# Fitting a helical minibinder to a CdiI domain

The surface our binder covers is a stretch of beta strands rich in aromatic side chains, bordered by helices and by loops that carry several acidic residues. It belongs to a CdiI C-terminal domain-containing protein from Actinomycetes.

Here is the target: MDLIFWTVADYSRSWERALRELEASDNSTSCLISSITDPETANFIFCWPIYREGESVHVQNSIIFLDGLEEEFNPQEPWRYVEARSLVDEDGNQISEWSTTVSEVRRFRESIGGQ

Here is the starting binder, with 72 residues and three helices: MTEDEFEEEIDAAVASYRYAQGNYIGAFFRRMLAASLDSASEVEAALQAMMESFRRDFYRLLERARRRYRRR

Folding the sequences together gives this model.
Amino acid sequence: MDLIFWTVADYSRSWERALRELEASDNSTSCLISSITDPETANFIFCWPIYREGESVHVQNSIIFLDGLEEEFNPQEPWRYVEARSLVDEDGNQISEWSTTVSEVRRFRESIGGQ
Amino acid sequence: MTEDEFEEEIDAAVASYRYAQGNYIGAFFRRMLAASLDSASEVEAALQAMMESFRRDFYRLLERARRRYRRR
């Protein structure tokens, strides 16, 4: 987690918004930014895509390549840049995935202030 | 961007990842696991397994970034 461009409070606000986005539908996709540097100069940032399937929530570790975007990167809506869920990457490697539930995510969001 | 500037960005990402393991991000997953597991030892074991698998994926993501850079 890089703390030059964003403070801990910036990450917390971004995560709160991202976890709220997960409740938009029962198959929503969201994204937790895990490390961001200045998007005007950086080539990439790191994130944890979050894929909802009903009550199930799946979390992966991923990268967003900023130099390939057709528009300016918007860190307020990072889920716009997340690809569809896959269990295999472009090289055929299995993507690691951690799973939880919407109820546990909601409980976590409420515990960090939920506002 | 020069190769040296790109490698500096890679090095900064590695340093930033190592820092993240013991801070805010680790606390997020520990809290999530504690909500569903009965003991601190189960929470720590599950956290270490998750962090190890995500660490492996992190280095694969860096390899993808290097290949993307070389294709330009």
């Amino acid at each position: 987690m890089d703390l030059i461009f964003w403070t801990v409070a910036d990450y917390s606000r971004s995560w709160e918004r991202a976890l709220r986005e997960l409740e938009a539908s029962d198959n929503s996709t969201s994204c937790l930014i895990s490390s961001i540097t200045d998007p005007e100069t950086a080539n990439f940032i790191f994130c944890w895509p979050i894929y909802r399937e009903g009550e199930s929530v799946h979390v992966q570790n991923s990268i967003i390549f900023l130099d390939g975007l057709e528009e300016e990167f918007n860190p307020q809506e990072p889920w716009r840049y997340v690809e569809a869920r896959s269990l295999v990457d472009e090289d055929g490697n299995q993507i690691s995935e951690w799973s939880t539930t919407v109820s546990e995510v909601r409980r976590f969001r409420e515990s960090i202030g939920g506002q | 961007m020069t190769e040296d500037e790109f490698e500096e960005e890679i090095d900064a990402a590695v340093a930033s990842y190592r820092y993240a393991q013991g801070n805010y991000i680790g606390a997020f997953f520990r809290r999530m696991l504690a909500a569903s597991l009965d003991s601190a030892s189960e929470v720590e074991a599950a956290l270490q397994a998750m962090m190890e698998s995500f660490r492996r994926d992190f280095y694969r993501l860096l390899e993808r970034a290097r290949r993307r850079y070389r294709r330009r």

Every complex we look at is a computed model, so the binding outcomes are predictions too, and nothing is measured. We compare each design with the reference, the best binder so far, beginning with this one. Spelled-out residues belong to the binder, and three-letter names refer to the target unless marked otherwise.

## 1. Positions 58 and 65

We begin in helix 3, changing phenylalanine 58 to leucine and alanine 65 to serine. The phenylalanine rests on the target's Phe46, the alanine on Phe44 and Phe65. This design ranks far worse, and the model cannot place it reliably. Losing a ring and adding a hydroxyl may both weaken the match to this aromatic patch.

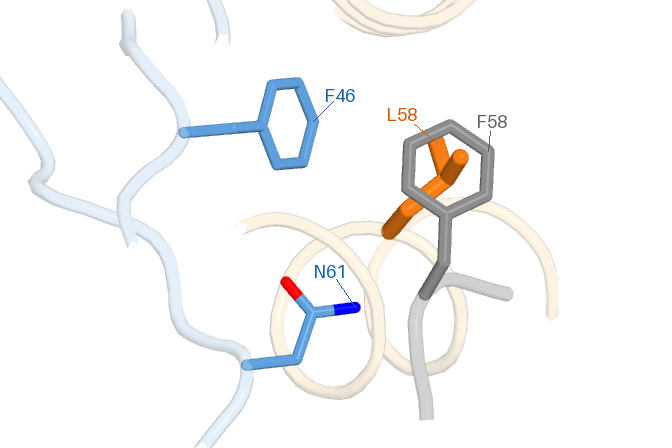
Phenylalanine 58 to leucine, laid onto the reference pose near target Phe46 and Asn61, with the old side chain gray, the new one orange and target residues blue. In every panel, a dashed line is a polar contact in that particular model; some don't hold up in repeat predictions, and the text doesn't count them.

## 2. Positions 9 and 72

Next come glutamate 9 to lysine, in helix 1, and arginine 72 to lysine, at the tail. The glutamate hydrogen-bonds to Asn43 and touches Phe44, while the arginine forms a salt bridge with Asp67. The ranking hardly moves, and the reference stays. Lysine 72 preserves the bridge, but lysine 9 only grazes Thr37 and Phe44. New contacts elsewhere may offset that loss.

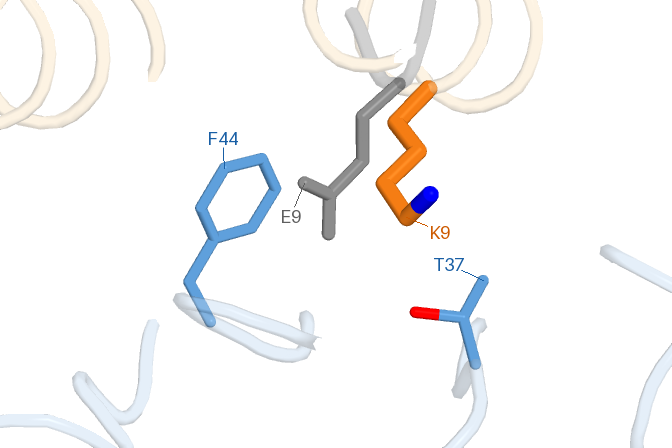
Glutamate 9 to lysine near target Thr37 and Phe44, with the old binder laid onto the new pose.

## 3. Positions 20 and 60

Now we change alanine 20 to tryptophan and arginine 60 to threonine. The alanine, in a loop, touches Met1; the arginine, in helix 3, meets Asn93 and hydrogen-bonds to the Gln94 backbone. The pair is expected to hurt. Tryptophan reaches Tyr11 and Ser34, but threonine scarcely reaches the target, and a backbone-to-backbone bond between serine 16 and Met1 disappears. The losses seem to outweigh the gain.

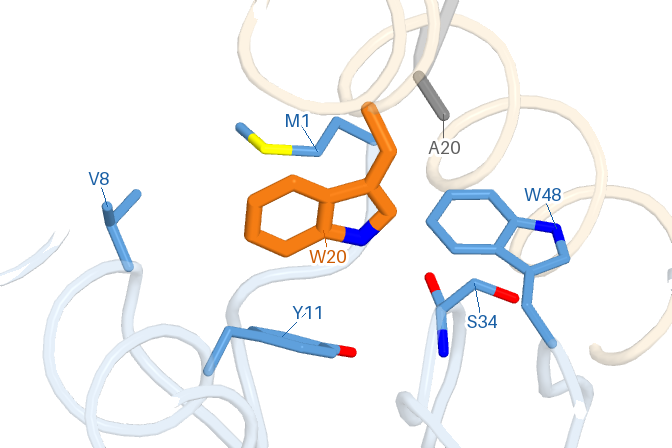
Alanine 20 to tryptophan, with target Met1, Tyr11 and Ser34.

## 4. Positions 31 and 36

In helix 2, we change arginine 31 to glutamine and serine 36 to tyrosine. The arginine lies against Phe108 and hydrogen-bonds to Ser111, while the serine just brushes Glu104. This design ranks better and becomes the reference, so both changes carry forward. Glutamine keeps the arginine's contacts, and tyrosine only skims Trp98, which explains little. The benefit may lie elsewhere, as the binder's Phe6, Tyr17 and Phe29 pick up hydrophobic contacts.

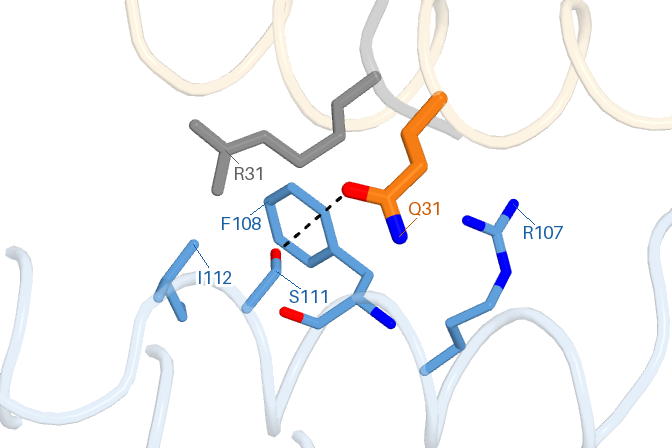
Arginine 31 to glutamine, with target Arg107, Phe108 and Ser111.

## 5. Positions 58 and 60

Phenylalanine 58 to leucine returns, now with arginine 60 to lysine. The old ring touches Phe46, and the arginine engages Asn93 and Gln94. These changes are expected to hurt badly, and no dependable binding arrangement emerges. Both designs with leucine 58 behave this way, which casts suspicion on the missing ring, although neither isolates it.

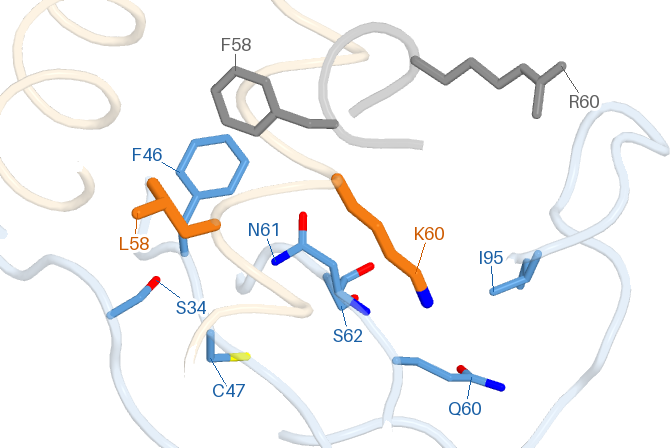
Arginine 60 to lysine and phenylalanine 58 to leucine, laid onto the reference pose near target Phe46, Asn61 and Ile95.

## 6. Positions 16 and 61

Consider serine 16 to proline with leucine 61 to tyrosine. The serine, in helix 1, hydrogen-bonds to the Met1 backbone; the leucine, in helix 3, covers Phe46, Asn61, Ser62 and Ile63. The result ranks far worse. Proline loses the hydrogen bond, while tyrosine leaves Phe46 and bonds to the Asn61 backbone. Proline, which lacks a backbone amide hydrogen, may disturb its helix, but this pair alone cannot settle the cause.

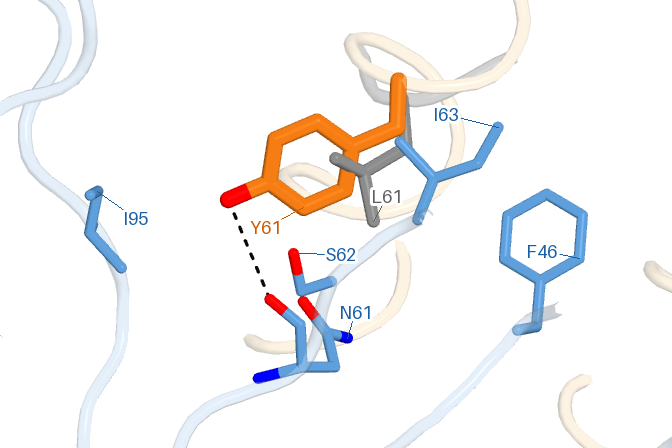
Leucine 61 to tyrosine, with target Phe46, Asn61, Ser62 and Ile63.

## 7. Positions 62 and 64

Further along helix 3, we change leucine 62 to valine and arginine 64 to glycine. The leucine touches Phe46, and the arginine lies across Phe65 while pairing with Glu90. This ranks far worse. The binder sits differently, with valine on Phe44 and glycine making no lasting contact. Lost charge pairing probably matters, and both new residues are also poorer helix formers.

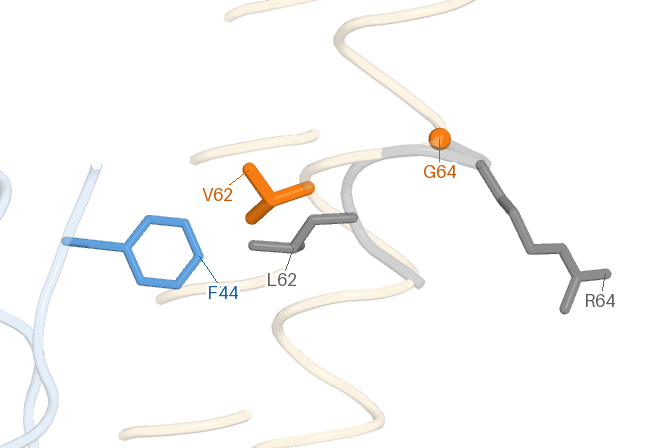
Arginine 64 to glycine and leucine 62 to valine near target Phe44, with the old binder laid onto the new pose.

## 8. Positions 10 and 58

Here the changes are isoleucine 10 to valine and phenylalanine 58 to tyrosine, at positions touching Phe44 and Phe46 respectively. Together they are expected to hurt. Tyrosine stays on Phe46, but the shorter valine nearly loses Phe44. The cost could come from looser packing, from a hydroxyl in hydrophobic surroundings, or from both.

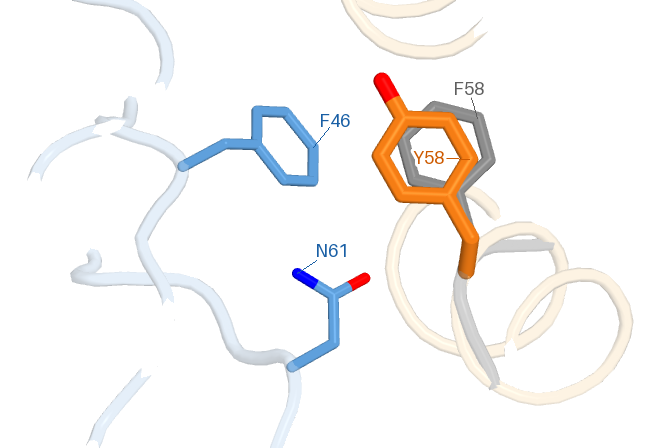
Phenylalanine 58 to tyrosine, with target Phe46 and Asn61.

## 9. Positions 9 and 32

We turn to glutamate 9 to methionine and methionine 32 to glutamine. The glutamate hydrogen-bonds to Asn43 and the Phe44 backbone; the methionine, in helix 2, nestles among Trp98, Thr100, Glu104 and Phe108. The design ranks far worse. Methionine 9 stays in contact without those bonds, and glutamine 32 bonds to Thr100 and Glu104 but leaves Phe108. Its new polar contacts may be poor compensation for hydrophobic burial.

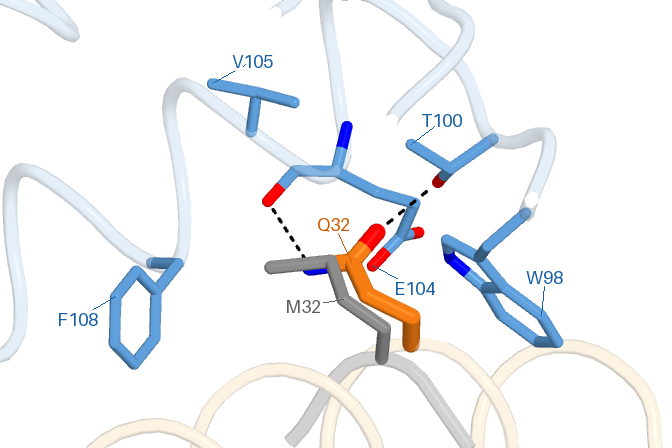
Methionine 32 to glutamine, with target Trp98, Thr100, Glu104 and Phe108.

## 10. Positions 61 and 67

This design changes leucine 61 to phenylalanine and arginine 67 to glutamate. The leucine spans Phe46 and Asn61 through Ile63, and the arginine forms salt bridges with Glu90 and Asp91. It ranks worse. Phenylalanine keeps the leucine's partners, whereas glutamate finds no stable one. Putting negative charge beside an acidic loop is the likelier problem.

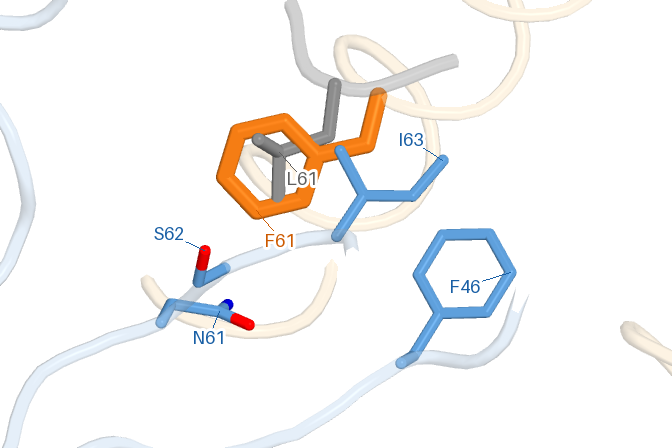
Leucine 61 to phenylalanine, with target Phe46, Asn61, Ser62 and Ile63.

## 11. Positions 25 and 31

Back in helix 2, we change isoleucine 25 to leucine and glutamine 31 to arginine. The isoleucine touches Trp15 and Trp48; the glutamine meets Phe108 and Ser111. The combination is expected to hurt greatly. Arginine keeps the same partners, but leucine loses Trp15, and the binder's Tyr17 and Met51 leave Trp48. Altered branching may unsettle this cluster, though restoring the starting arginine could also contribute.

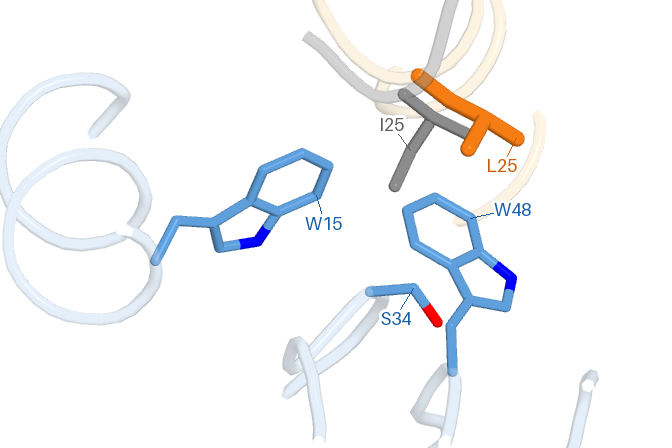
Isoleucine 25 to leucine, with target Trp15, Ser34 and Trp48.

## 12. Positions 65 and 72

Toward the binder's end, we change alanine 65 to glycine and arginine 72 to isoleucine. The alanine sits on Phe44, while the arginine bonds to Asn43 and pairs with Asp67. This design ranks far worse. Glycine merely brushes Phe65, and isoleucine holds no persistent contact. A more flexible helix and an untethered tail offer a plausible explanation.

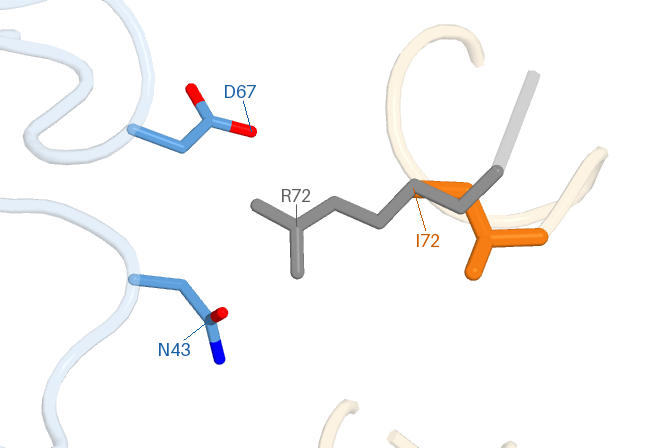
Arginine 72 to isoleucine, with target Asn43 and Asp67.

## 13. Positions 13 and 61

Now take alanine 13 to serine, in helix 1, with leucine 61 to tyrosine. Both old residues touch Phe46, and the leucine also covers Asn61 through Ile63. The pair is expected to help, and both changes enter the new reference. Serine stays on Phe46, and tyrosine lies against Phe46, Ser62 and Ile63. No added contact explains the gain, and neither change can take sole credit. Since tyrosine is accommodated here, proline looks the likelier culprit in design 6.

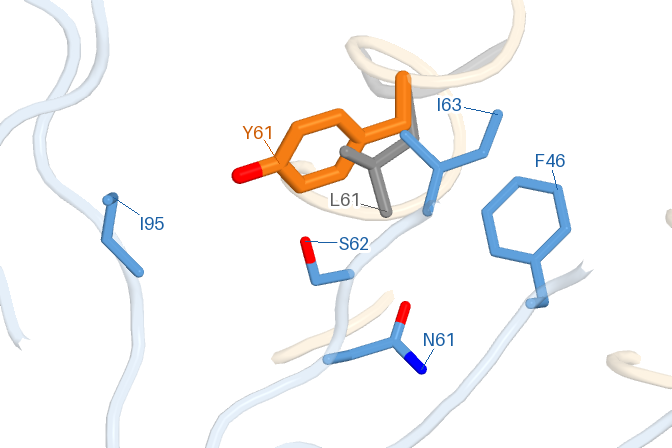
Leucine 61 to tyrosine, with target Phe46, Asn61, Ser62 and Ile63.

## 14. Positions 23 and 24

Where a loop enters helix 2, we change asparagine 23 to leucine and tyrosine 24 to threonine. The asparagine grazes Met1, and the tyrosine lies along Tyr11, Ser12 and Trp15. The result ranks far worse. Leucine finds Val8, but threonine makes only glancing contacts. It is probably too small to replace a ring against this target helix.

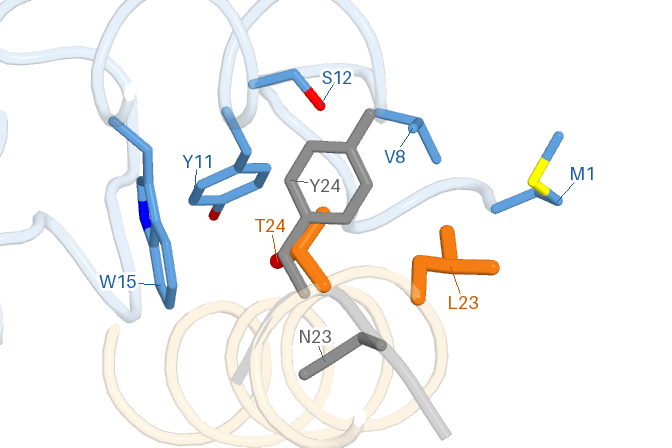
Tyrosine 24 to threonine and asparagine 23 to leucine, with target Val8, Tyr11, Ser12 and Trp15.

## 15. Positions 25 and 58

Isoleucine 25 to leucine now accompanies phenylalanine 58 to tryptophan. In the reference, the isoleucine touches Trp15, Ser34 and Trp48, and the phenylalanine touches Phe46. This ranks worse. Both replacements keep those partners, yet the binder's Tyr17, Phe29 and Leu33 lose hydrophobic contacts. The new shapes may shift the packing around them.

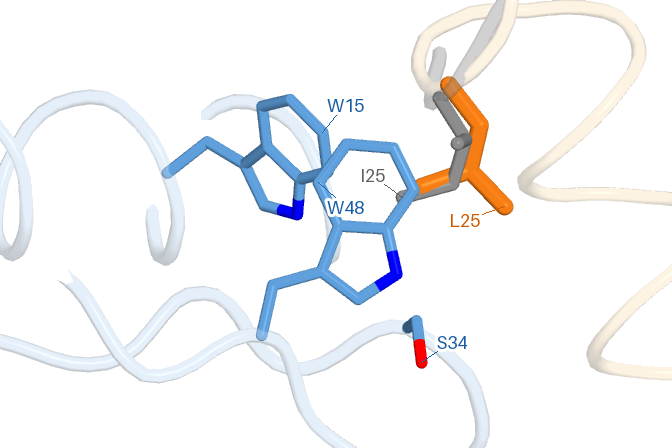
Isoleucine 25 to leucine, with target Trp15, Ser34 and Trp48.

## 16. Positions 25 and 58 again

At the same sites, facing the two tryptophans and Phe46, we combine isoleucine 25 to leucine with phenylalanine 58 to asparagine. This is expected to hurt severely. Leucine again keeps its partners, and asparagine touches Phe46 and hydrogen-bonds to Asn61. Only position 58 differs from the previous design, so a small polar group appears to suit it less than a large ring, despite the extra bond.

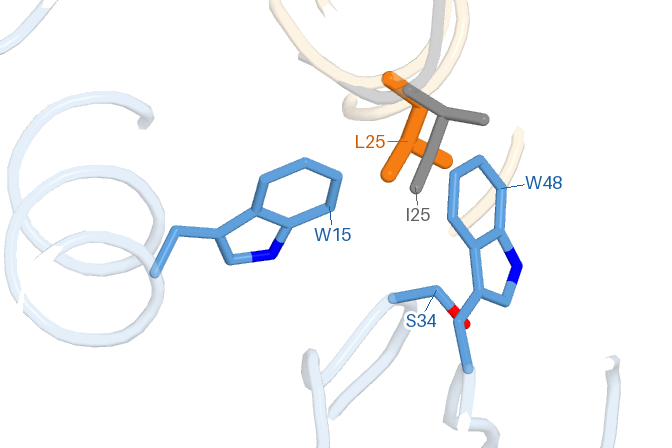
Isoleucine 25 to leucine, beside target Trp15, Ser34 and Trp48.

## 17. Positions 32 and 68

Here we change methionine 32 to threonine and arginine 68 to histidine. The methionine reaches Trp98, Thr100, Glu104, Val105 and Phe108; the arginine, in helix 3, rests on Phe65 and pairs with Asp67. The design ranks far worse. Threonine retains only Trp98 and Glu104, and histidine trades the salt bridge for a hydrogen bond. Shorter reach and lost charge may both count.

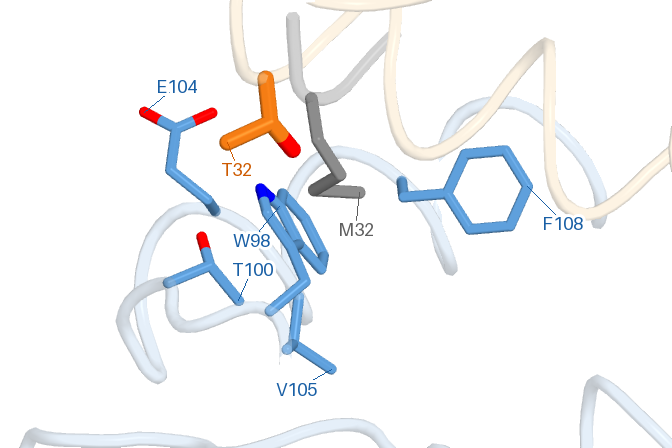
Methionine 32 to threonine, with target Trp98, Glu104, Val105 and Phe108.

## What this target wants

The best binder overall is design 13, which ranks better than the start. It carries alanine 13 to serine, arginine 31 to glutamine, serine 36 to tyrosine and leucine 61 to tyrosine.

Here is its sequence: MTEDEFEEEIDASVASYRYAQGNYIGAFFRQMLAAYLDSASEVEAALQAMMESFRRDFYRYLERARRRYRRR

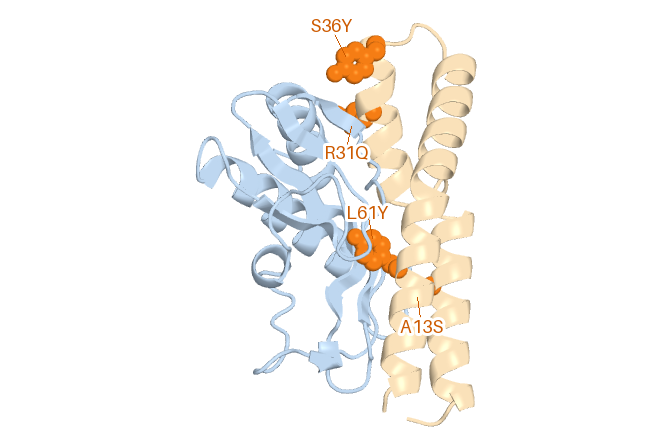
The whole final complex, with the target pale blue, the binder pale orange and side chains that differ from the start as orange spheres.

Because the changes come in pairs, lessons about single positions are inferences. At the center, the predictions favor closely fitted hydrophobic side chains: phenylalanine 58 on Phe46, isoleucine 25 against Trp15 and Trp48, tyrosine 24 along Tyr11 and Trp15, and a long methionine 32 reaching from Trp98 to Phe108. The binder's Phe28, Phe29 and Phe54 also line this interface, though no design tests them.

Around the edge, they favor arginines 64, 67 and 68 and a positive residue at binder position 72, facing the acidic Asp67 and Asp89 through Asp91. Glutamine 31 with tyrosine 36, and serine 13 with tyrosine 61, are favored as pairs.

The predictions argue against glycine or proline within the helices, shorter or more polar replacements at binder positions 24, 32 and 58, and negative charge beside the acidic loop. On this surface, they favor keeping the hydrophobic fit over trading it for an extra hydrogen bond.